Biochemist: The target is the FAD-binding domain of the yeast oxidoreductase AIM33: NKWVALPLSKKTRISRNTSLYCFKLKYPFERLHIPMGYHLAVRVTINGERLVRYYTPVNVPNTEGHLELVVKTYKHGVVSKYFDKLKIRQYVEFKGPLGELEYD

The starting nanobody, numbered sequentially rather than by an antibody scheme, is: EVQLVESGGGLVQPGGSLTLSCAASYFNFRFVGIAWYRQAPGKKRELVAGITFEGKTEYMDSVKGRFTISRDNAKNSVYLQMNSLRAEDTAVYYCATDLGTSDADLDDPEDLNLWGQGTLVTVSS

Predicted structure:
């Protein structure tokens, strides 16, 4: 429920328009636990405007220290096109997991 | 299991109306865009209407002014209100989404990875 900025640590092209993006988590032993049907909010700033899109990470359950996204660059995409230009060590903000009503 | 289920299809006379519904199981529509596609026999699927996670809509030219797409996130559902139906609207209608992102293009069926089973709409005099 709060934004965390994570740096891109690896970008691997899978196909013409799709790449795997690995972001380094704060702690190397940290694991993401994303329930089925849940998403992370991804926030970037483009031309002074903060924009949010939702993504489901592809992490396997035992992955430590990294958040992994497979991102296809879409013709009219906003965040996907930002990712396509992203360089190693640049930060992207994440919040989640999101999928149900939050209850305090 | 994660799935989409369409309902509301049927037989209607030209000029009539139908409302199609798309309900999601085991994921929340709030975080994705949803599109309605249709396919007549022997034809390829074509986009009818789409609605983004923010509520922005788009329509194919032949349905503008006649069809309205809407979403009700509280009911985890998307609707297609179809008015002034014509014979050329006869098709199987599918709802579809990209389960993995809200950034996918709704007008490219190759960008959509979750499809319902379809509901038949027949417009016949």
């Amino acid at each position: 429920n709060k934004w965390v900025a994570l740096p891109l640590s690896k970008k691997t092209r899978i196909s013409r328009n799709t790449s795997l993006y690995c972001f380094k988590l704060k702690y190397p032993f940290e694991r993401l636990h994303i329930p089925m049907g849940y998403h992370l909010a991804v926030r970037v700033t483009i031309n002074g405007e903060r924009l949010v899109r939702y993504y489901t990470p592809v992490n396997v359950p035992n992955t430590e220290g990294h958040l992994e996204l497979v991102v296809k660059t879409y013709k009219h995409g906003v965040v996907s096109k930002y990712f396509d230009k992203l360089k190693i060590r640049q930060y992207v903000e994440f919040k989640g997991p999101l999928g149900e009503l939050e209850y305090d | 299991e994660v799935q989409l289920v369409e309902s509301g299809g049927g037989l209607v006379q030209p000029g009539g109306s139908l409302t199609l519904s798309c309900a999601a199981s085991y994921f929340n529509f709030r975080f994705v865009g949803i599109a309605w596609y249709r396919q007549a026999p022997g034809k390829k699927r074509e986009l009818v209407a789409g609605i983004t996670f923010e509520g922005k809509t788009e329509y194919m030219d032949s349905v503008k002014g006649r069809f309205t797409i809407s979403r009700d996130n509280a009911k985890n559902s998307v609707y297609l209100q179809m008015n002034s139906l014509r014979a050329e609207d006869t098709a199987v209608y599918y709802c579809a989404t990209d389960l993995g992102t809200s950034d996918a293009d709704l007008d490219d069926p190759e960008d959509l990875n979750l499809w319902g089973q379809g509901t038949l709409v027949t417009v016949s005099s």

Where does it sit?

Structural biologist: Its CDR3 runs along target residues Tyr54 to Thr56 and reaches the stretch from Lys72 to Ser80. CDR1 lies over the target loops around His39 and Gly99, with CDR2 beside target Arg53. The structures are computed, so every binding effect is a prediction, not a measurement.

Biochemist: Consider asparagine in place of binder Phe27, which rests on target Gly37. Does it raise, lower, or preserve binding?

Structural biologist: Lowers it, in the prediction. No reliable pose emerges, perhaps because a small amide cannot cover the glycine as a ring does. The starting design remains our template, the best so far.

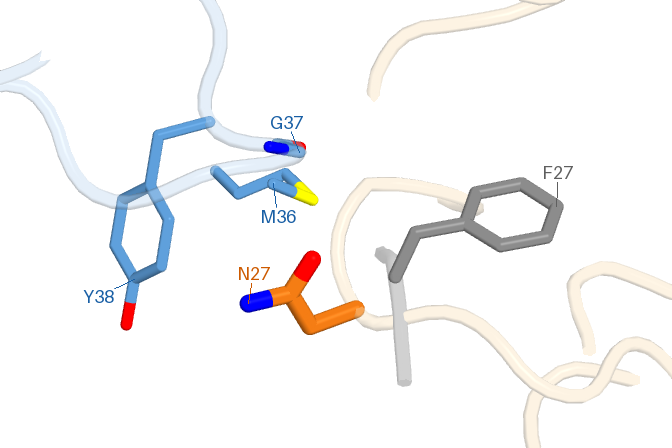
Asparagine (orange) in place of Phe27 (gray), with target Met36, Gly37 and Tyr38 in blue. The close-ups each come from a single predicted structure, whose polar contacts are dashed; some don't hold up in repeat predictions, and the text doesn't count them.

Biochemist: Binder Val32 grazes target His39. Does arginine in its place compromise recognition?

Structural biologist: Yes, predicted recognition is compromised. The pose is uncertain, but a long, charged side chain may not fit there.

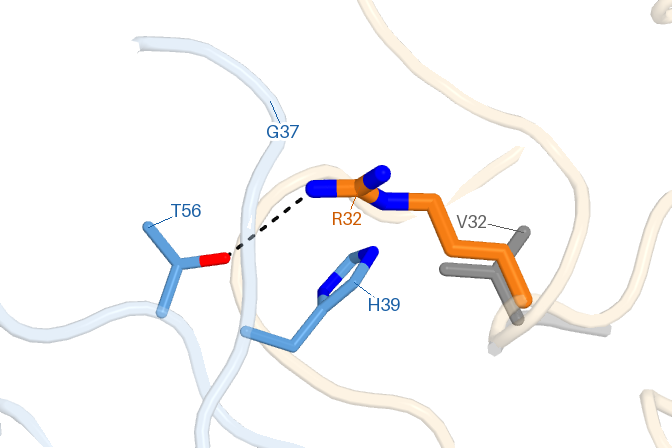
Arginine in place of Val32, with target Gly37, His39 and Thr56.

Biochemist: Suppose someone put tyrosine in place of binder Phe53, which lies against target Arg53 and Tyr54. Would that be an upgrade?

Structural biologist: No, a predicted downgrade, without a dependable pose. The ring's added hydroxyl may be hard to accommodate.

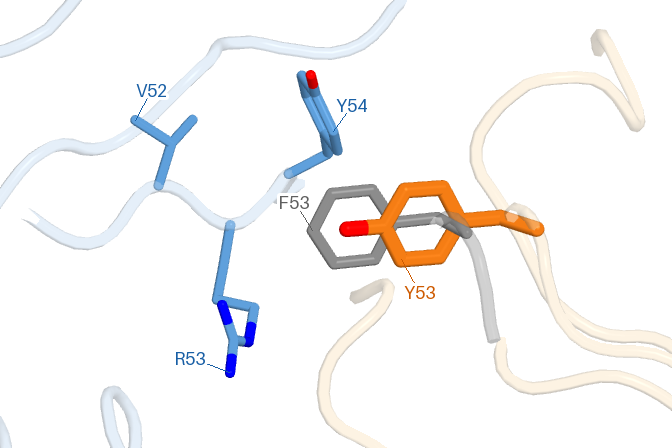
Tyrosine in place of Phe53, with target Val52, Arg53 and Tyr54.

Biochemist: Binder Tyr26 brushes target Met36 and Gly37, and Glu54 brushes target Arg53. Binder Gly100 pairs backbones with target Thr56, while Thr101 hydrogen-bonds to the target's Tyr54 backbone and touches its Tyr55 and Tyr74. True or false: glycine in place of Tyr26, leucines in place of Glu54 and Gly100, and proline in place of Thr101 strengthen binding.

Structural biologist: False; predicted binding gets much weaker, with no credible pose. Proline could disrupt the backbone pairing, but this mutant cannot single it out.

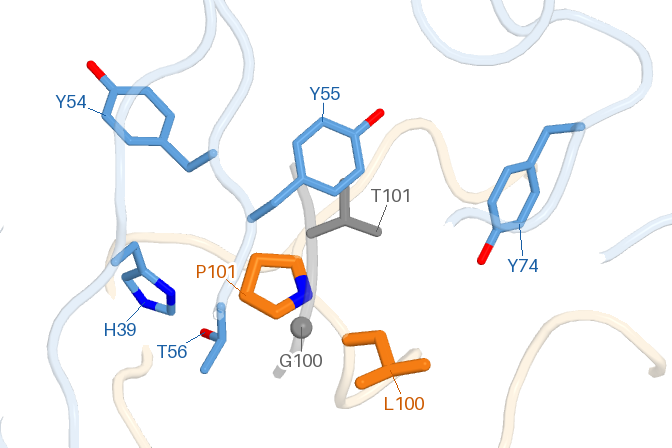
Proline and leucine in place of Thr101 and Gly100, with target Tyr54, Tyr55, Thr56 and Tyr74.

Biochemist: Consider asparagine in place of binder Asp111, which forms a salt bridge with target Lys72 and leans on target Tyr74. Does binding rise, fall, or hold?

Structural biologist: It is predicted to rise, making this the template. Asparagine hydrogen-bonds to the lysine and keeps the tyrosine contact. A neutral amide may cost less to bury beside that ring.

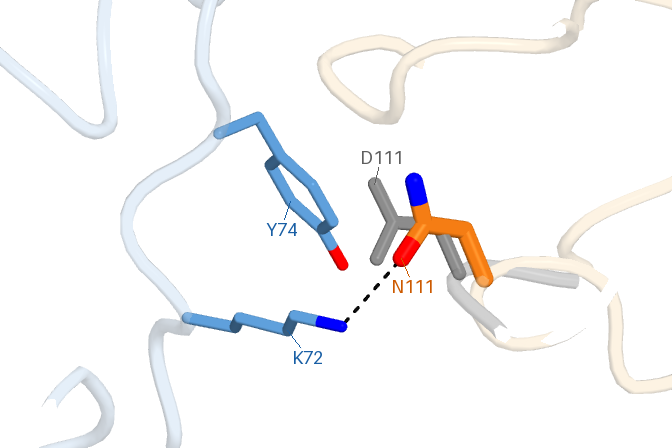
Asparagine in place of Asp111, with target Lys72 and Tyr74.

Biochemist: Binder Phe31 nestles among target His39, Tyr54, Leu98 and Gly99. Take isoleucine in its place, with lysine in place of Val32, glycine in place of Thr101 and aspartate in place of Asn111. Is recognition compromised?

Structural biologist: Yes, severely in the model, which finds no convincing pose. This undoes the favorable amide and probably sacrifices ring and threonine packing too.

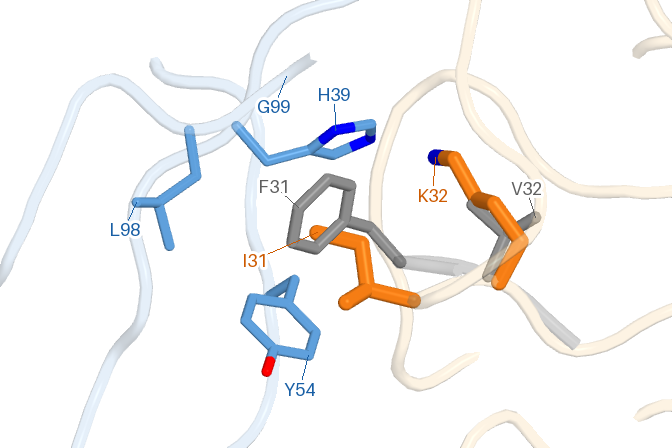
Isoleucine and lysine in place of Phe31 and Val32, laid onto the earlier pose, with target His39, Tyr54, Leu98 and Gly99.

Biochemist: Suppose we put glutamate in place of binder Phe53, the ring against target Arg53 and Tyr54. An upgrade?

Structural biologist: Yes, a predicted upgrade, and the new template. Glutamate keeps only the tyrosine contact. Its charge may suit the nearby arginine, although no salt bridge appears between them.

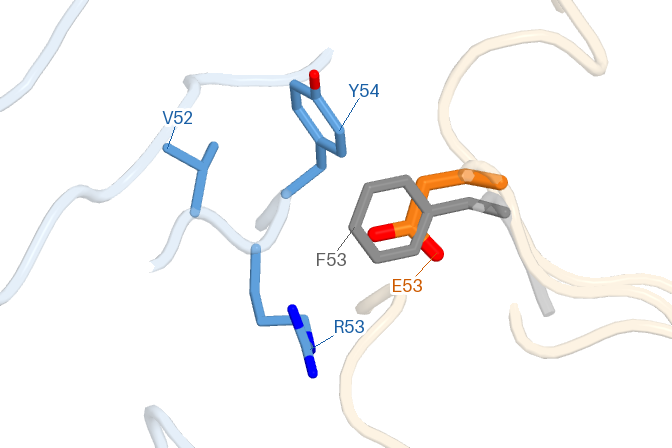
Glutamate in place of Phe53, with target Val52, Arg53 and Tyr54.

Biochemist: True or false: leucine in place of binder Gly100, the backbone partner of target Thr56, strengthens binding by itself.

Structural biologist: False; predicted binding is essentially unchanged, so the template stays. Leucine keeps the backbone bond and adds packing against target Met36 and Thr56. However, binder Asn28 loses touch with target Leu101, and binder Leu99 loses a backbone bond to target Thr56, possibly cancelling the gain.

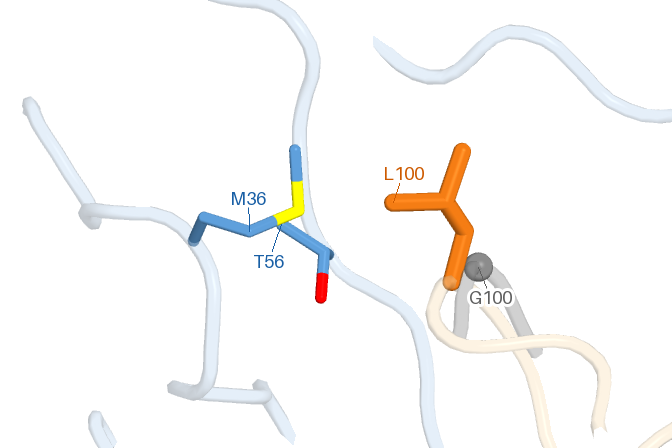
Leucine in place of Gly100, with target Met36 and Thr56.

Biochemist: Binder Ser102 hydrogen-bonds to the target's Tyr54 backbone. Binder Asp103 pairs with target Arg53 and hydrogen-bonds to the helical backbone from Val78 to Ser80. Consider valine in place of Ser102, serine in place of Asp103, tryptophan in place of Phe31 and proline in place of Asn111. What happens to binding?

Structural biologist: It is predicted to fall sharply, leaving no trustworthy pose. Serine probably cannot sustain the aspartate's network, though any of the four could contribute.

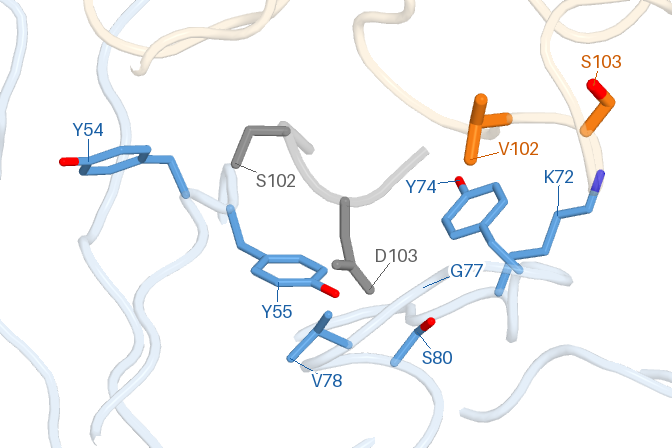
Serine and valine in place of Asp103 and Ser102, laid onto the earlier pose, with target Tyr54, Gly77, Val78 and Ser80.

Biochemist: Does serine in place of binder Ala104, which touches target Tyr74, compromise recognition?

Structural biologist: No, predicted recognition is about the same. Both small side chains make that contact, and the template keeps alanine.

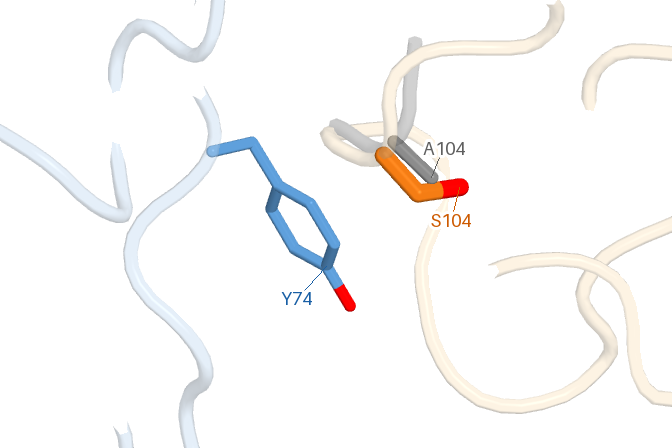
Serine in place of Ala104, with target Tyr74.

Biochemist: Binder Asn28 touches target Gly99 and Leu101 and bonds to the target's Glu100 backbone. Binder Leu99 makes backbone bonds to target His39 and Thr56. Suppose we put leucines in place of Asn28 and Gly100, asparagine in place of Leu99 and tyrosine in place of Asn111. An upgrade?

Structural biologist: No, a large predicted downgrade, with the pose unresolved. Losing the hydrogen bonds of both original asparagines is one plausible cause.

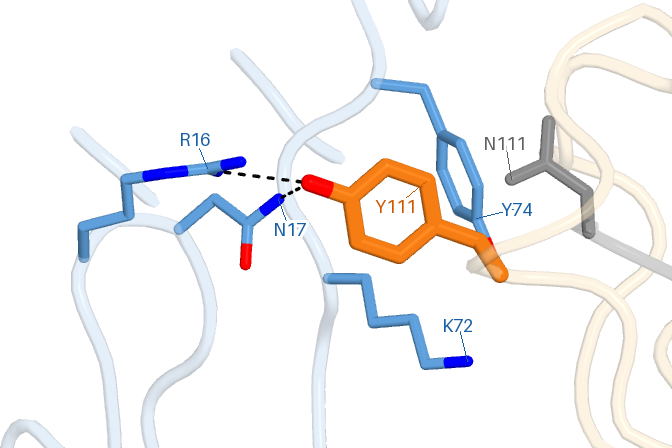
Tyrosine in place of Asn111, with target Arg16, Asn17, Lys72 and Tyr74.

Biochemist: At those same binder positions, take aspartate in place of Asn28, isoleucine in place of Leu99 and leucine in place of Gly100, plus serine in place of Ala104. True or false: binding strengthens.

Structural biologist: True, predicted binding improves, and all four enter the template. Asp28 keeps only target Gly99, Ile99 meets target Met36 while retaining the bond to His39, and Leu100 rests on target Thr56. Binder Asp103 and Asp105 gain hydrogen bonds to target Tyr55 and His76, respectively. Leu100 and Ser104 were each neutral alone, so the gain may come from the other two or from the combination.

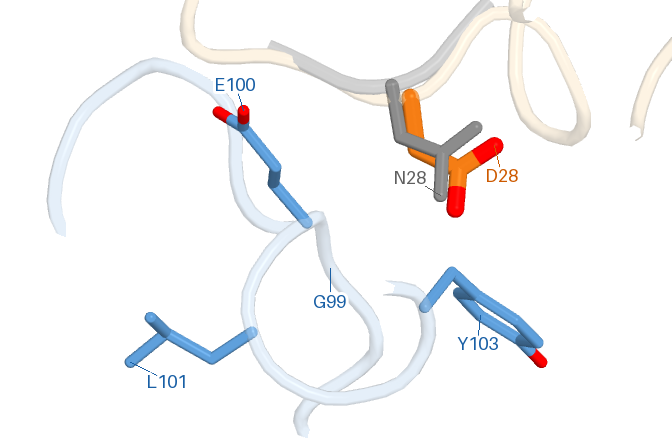
Aspartate in place of Asn28, with target Gly99, Glu100, Leu101 and Tyr103.

Biochemist: Consider arginine in place of binder Asp107, which has no lasting target contact. Does it raise, lower, or preserve binding?

Structural biologist: Lowers it greatly, by prediction. Arginine makes no lasting contact either. Binder Ile99 and Asp103 lose target Met36 and Tyr55, respectively, while hydrogen bonds form to target Thr56 and Tyr74. Those shifts hardly explain so large a drop; reversing the charge might unsettle CDR3.

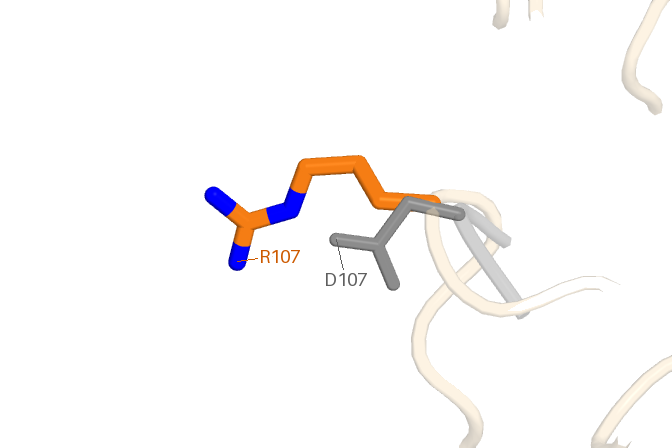
Arginine in place of Asp107, with no target residue near enough to draw.

Biochemist: Does leucine in place of binder Phe31, amid target His39, Tyr54, Leu98 and Gly99, compromise recognition?

Structural biologist: Yes, predicted recognition suffers badly. Leucine still reaches the histidine and tyrosine but loses the other two, suggesting that the ring is needed to span this patch.

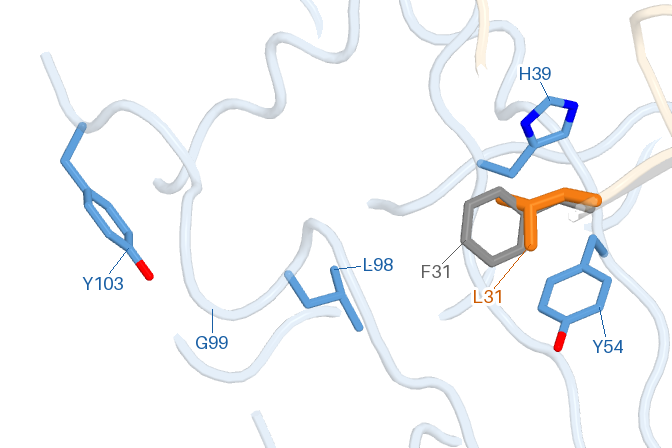
Leucine in place of Phe31, with target His39, Tyr54, Leu98 and Gly99.

Biochemist: Suppose we put glycines in place of binder Tyr26 and Thr101, threonine in place of Asp28 and alanine in place of Ser104. Tyr26 now skims target Gly37; the others contact target Tyr54, Tyr55, Tyr74 and Gly99 between them. An upgrade?

Structural biologist: No, a steep predicted downgrade, with no settled pose. The glycines may loosen both loops and remove packing, but the individual effects are unknown.

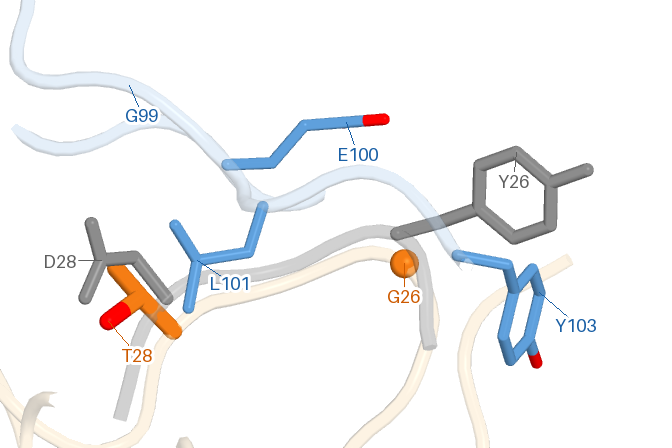
Threonine and glycine in place of Asp28 and Tyr26, with target Gly99, Glu100, Leu101 and Tyr103.

Biochemist: Binder Tyr26 and Phe27 adjoin target Gly37, Glu54 now forms a salt bridge with target Arg53, and Asp105 hydrogen-bonds to target Lys75 and His76. True or false: histidine, threonine, tryptophan and phenylalanine in their respective places strengthen binding.

Structural biologist: False; computed binding gets far weaker, and no pose is reliable. Trading two acids for bulky rings probably forfeits their polar contacts, and the Phe27 ring goes too.

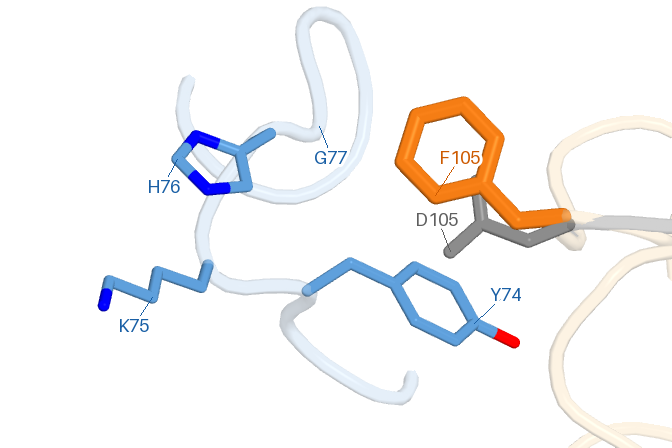
Phenylalanine in place of Asp105, with target Tyr74, Lys75, His76 and Gly77.

Biochemist: Consider alanine in place of binder Ser102, which lies against target Tyr54 and bonds to its backbone through both backbone and hydroxyl. Does binding rise, fall, or hold?

Structural biologist: It is predicted to fall steeply. There is no clear pose, but only the hydroxyl is removed, so its hydrogen bond is probably crucial.

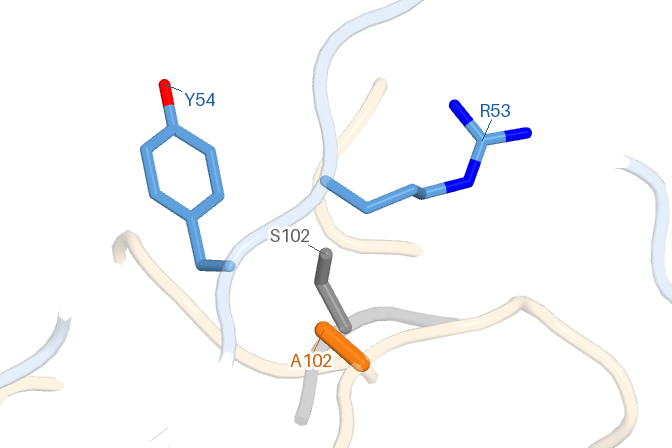
Alanine in place of Ser102, with target Arg53 and Tyr54.

Biochemist: Which design ranks best overall?

Structural biologist: The template carrying Asp28, Glu53, Ile99, Leu100, Ser104 and Asn111. It has a confidently modelled interface and is predicted to bind far better than the start: EVQLVESGGGLVQPGGSLTLSCAASYFDFRFVGIAWYRQAPGKKRELVAGITEEGKTEYMDSVKGRFTISRDNAKNSVYLQMNSLRAEDTAVYYCATDILTSDSDLDDPENLNLWGQGTLVTVSS

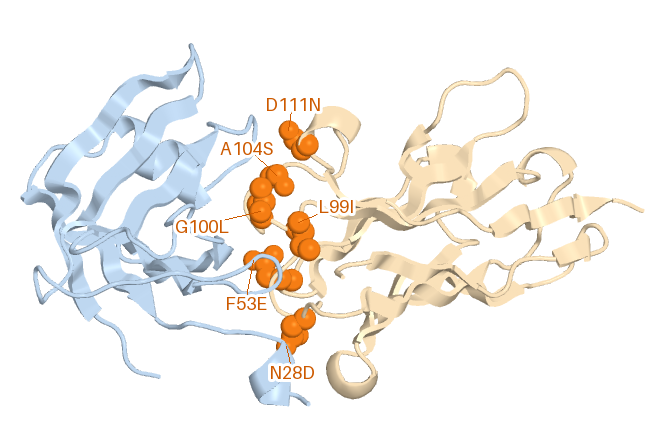
The final complex, with the target pale blue, the binder pale orange and side chains that differ from the start as orange spheres.

Biochemist: So what does this target want from a binder?

Structural biologist: The predictions favor a CDR3 that pairs backbones with target Tyr54 and Thr56, supported by the hydroxyl of binder Ser102, and CDR1 phenylalanines at 27 and 31. Binder Thr101, Asp103 and Asp105 add a hydrogen-bond network, though none is tested alone. Glutamate is preferred at binder position 53 and a neutral amide at 111, while 100 accepts glycine or leucine and 104 alanine or serine. The predictions argue against arginine at 32 or 107, tyrosine at 53, shrinking either of those CDR1 rings, or removing the hydroxyl at 102.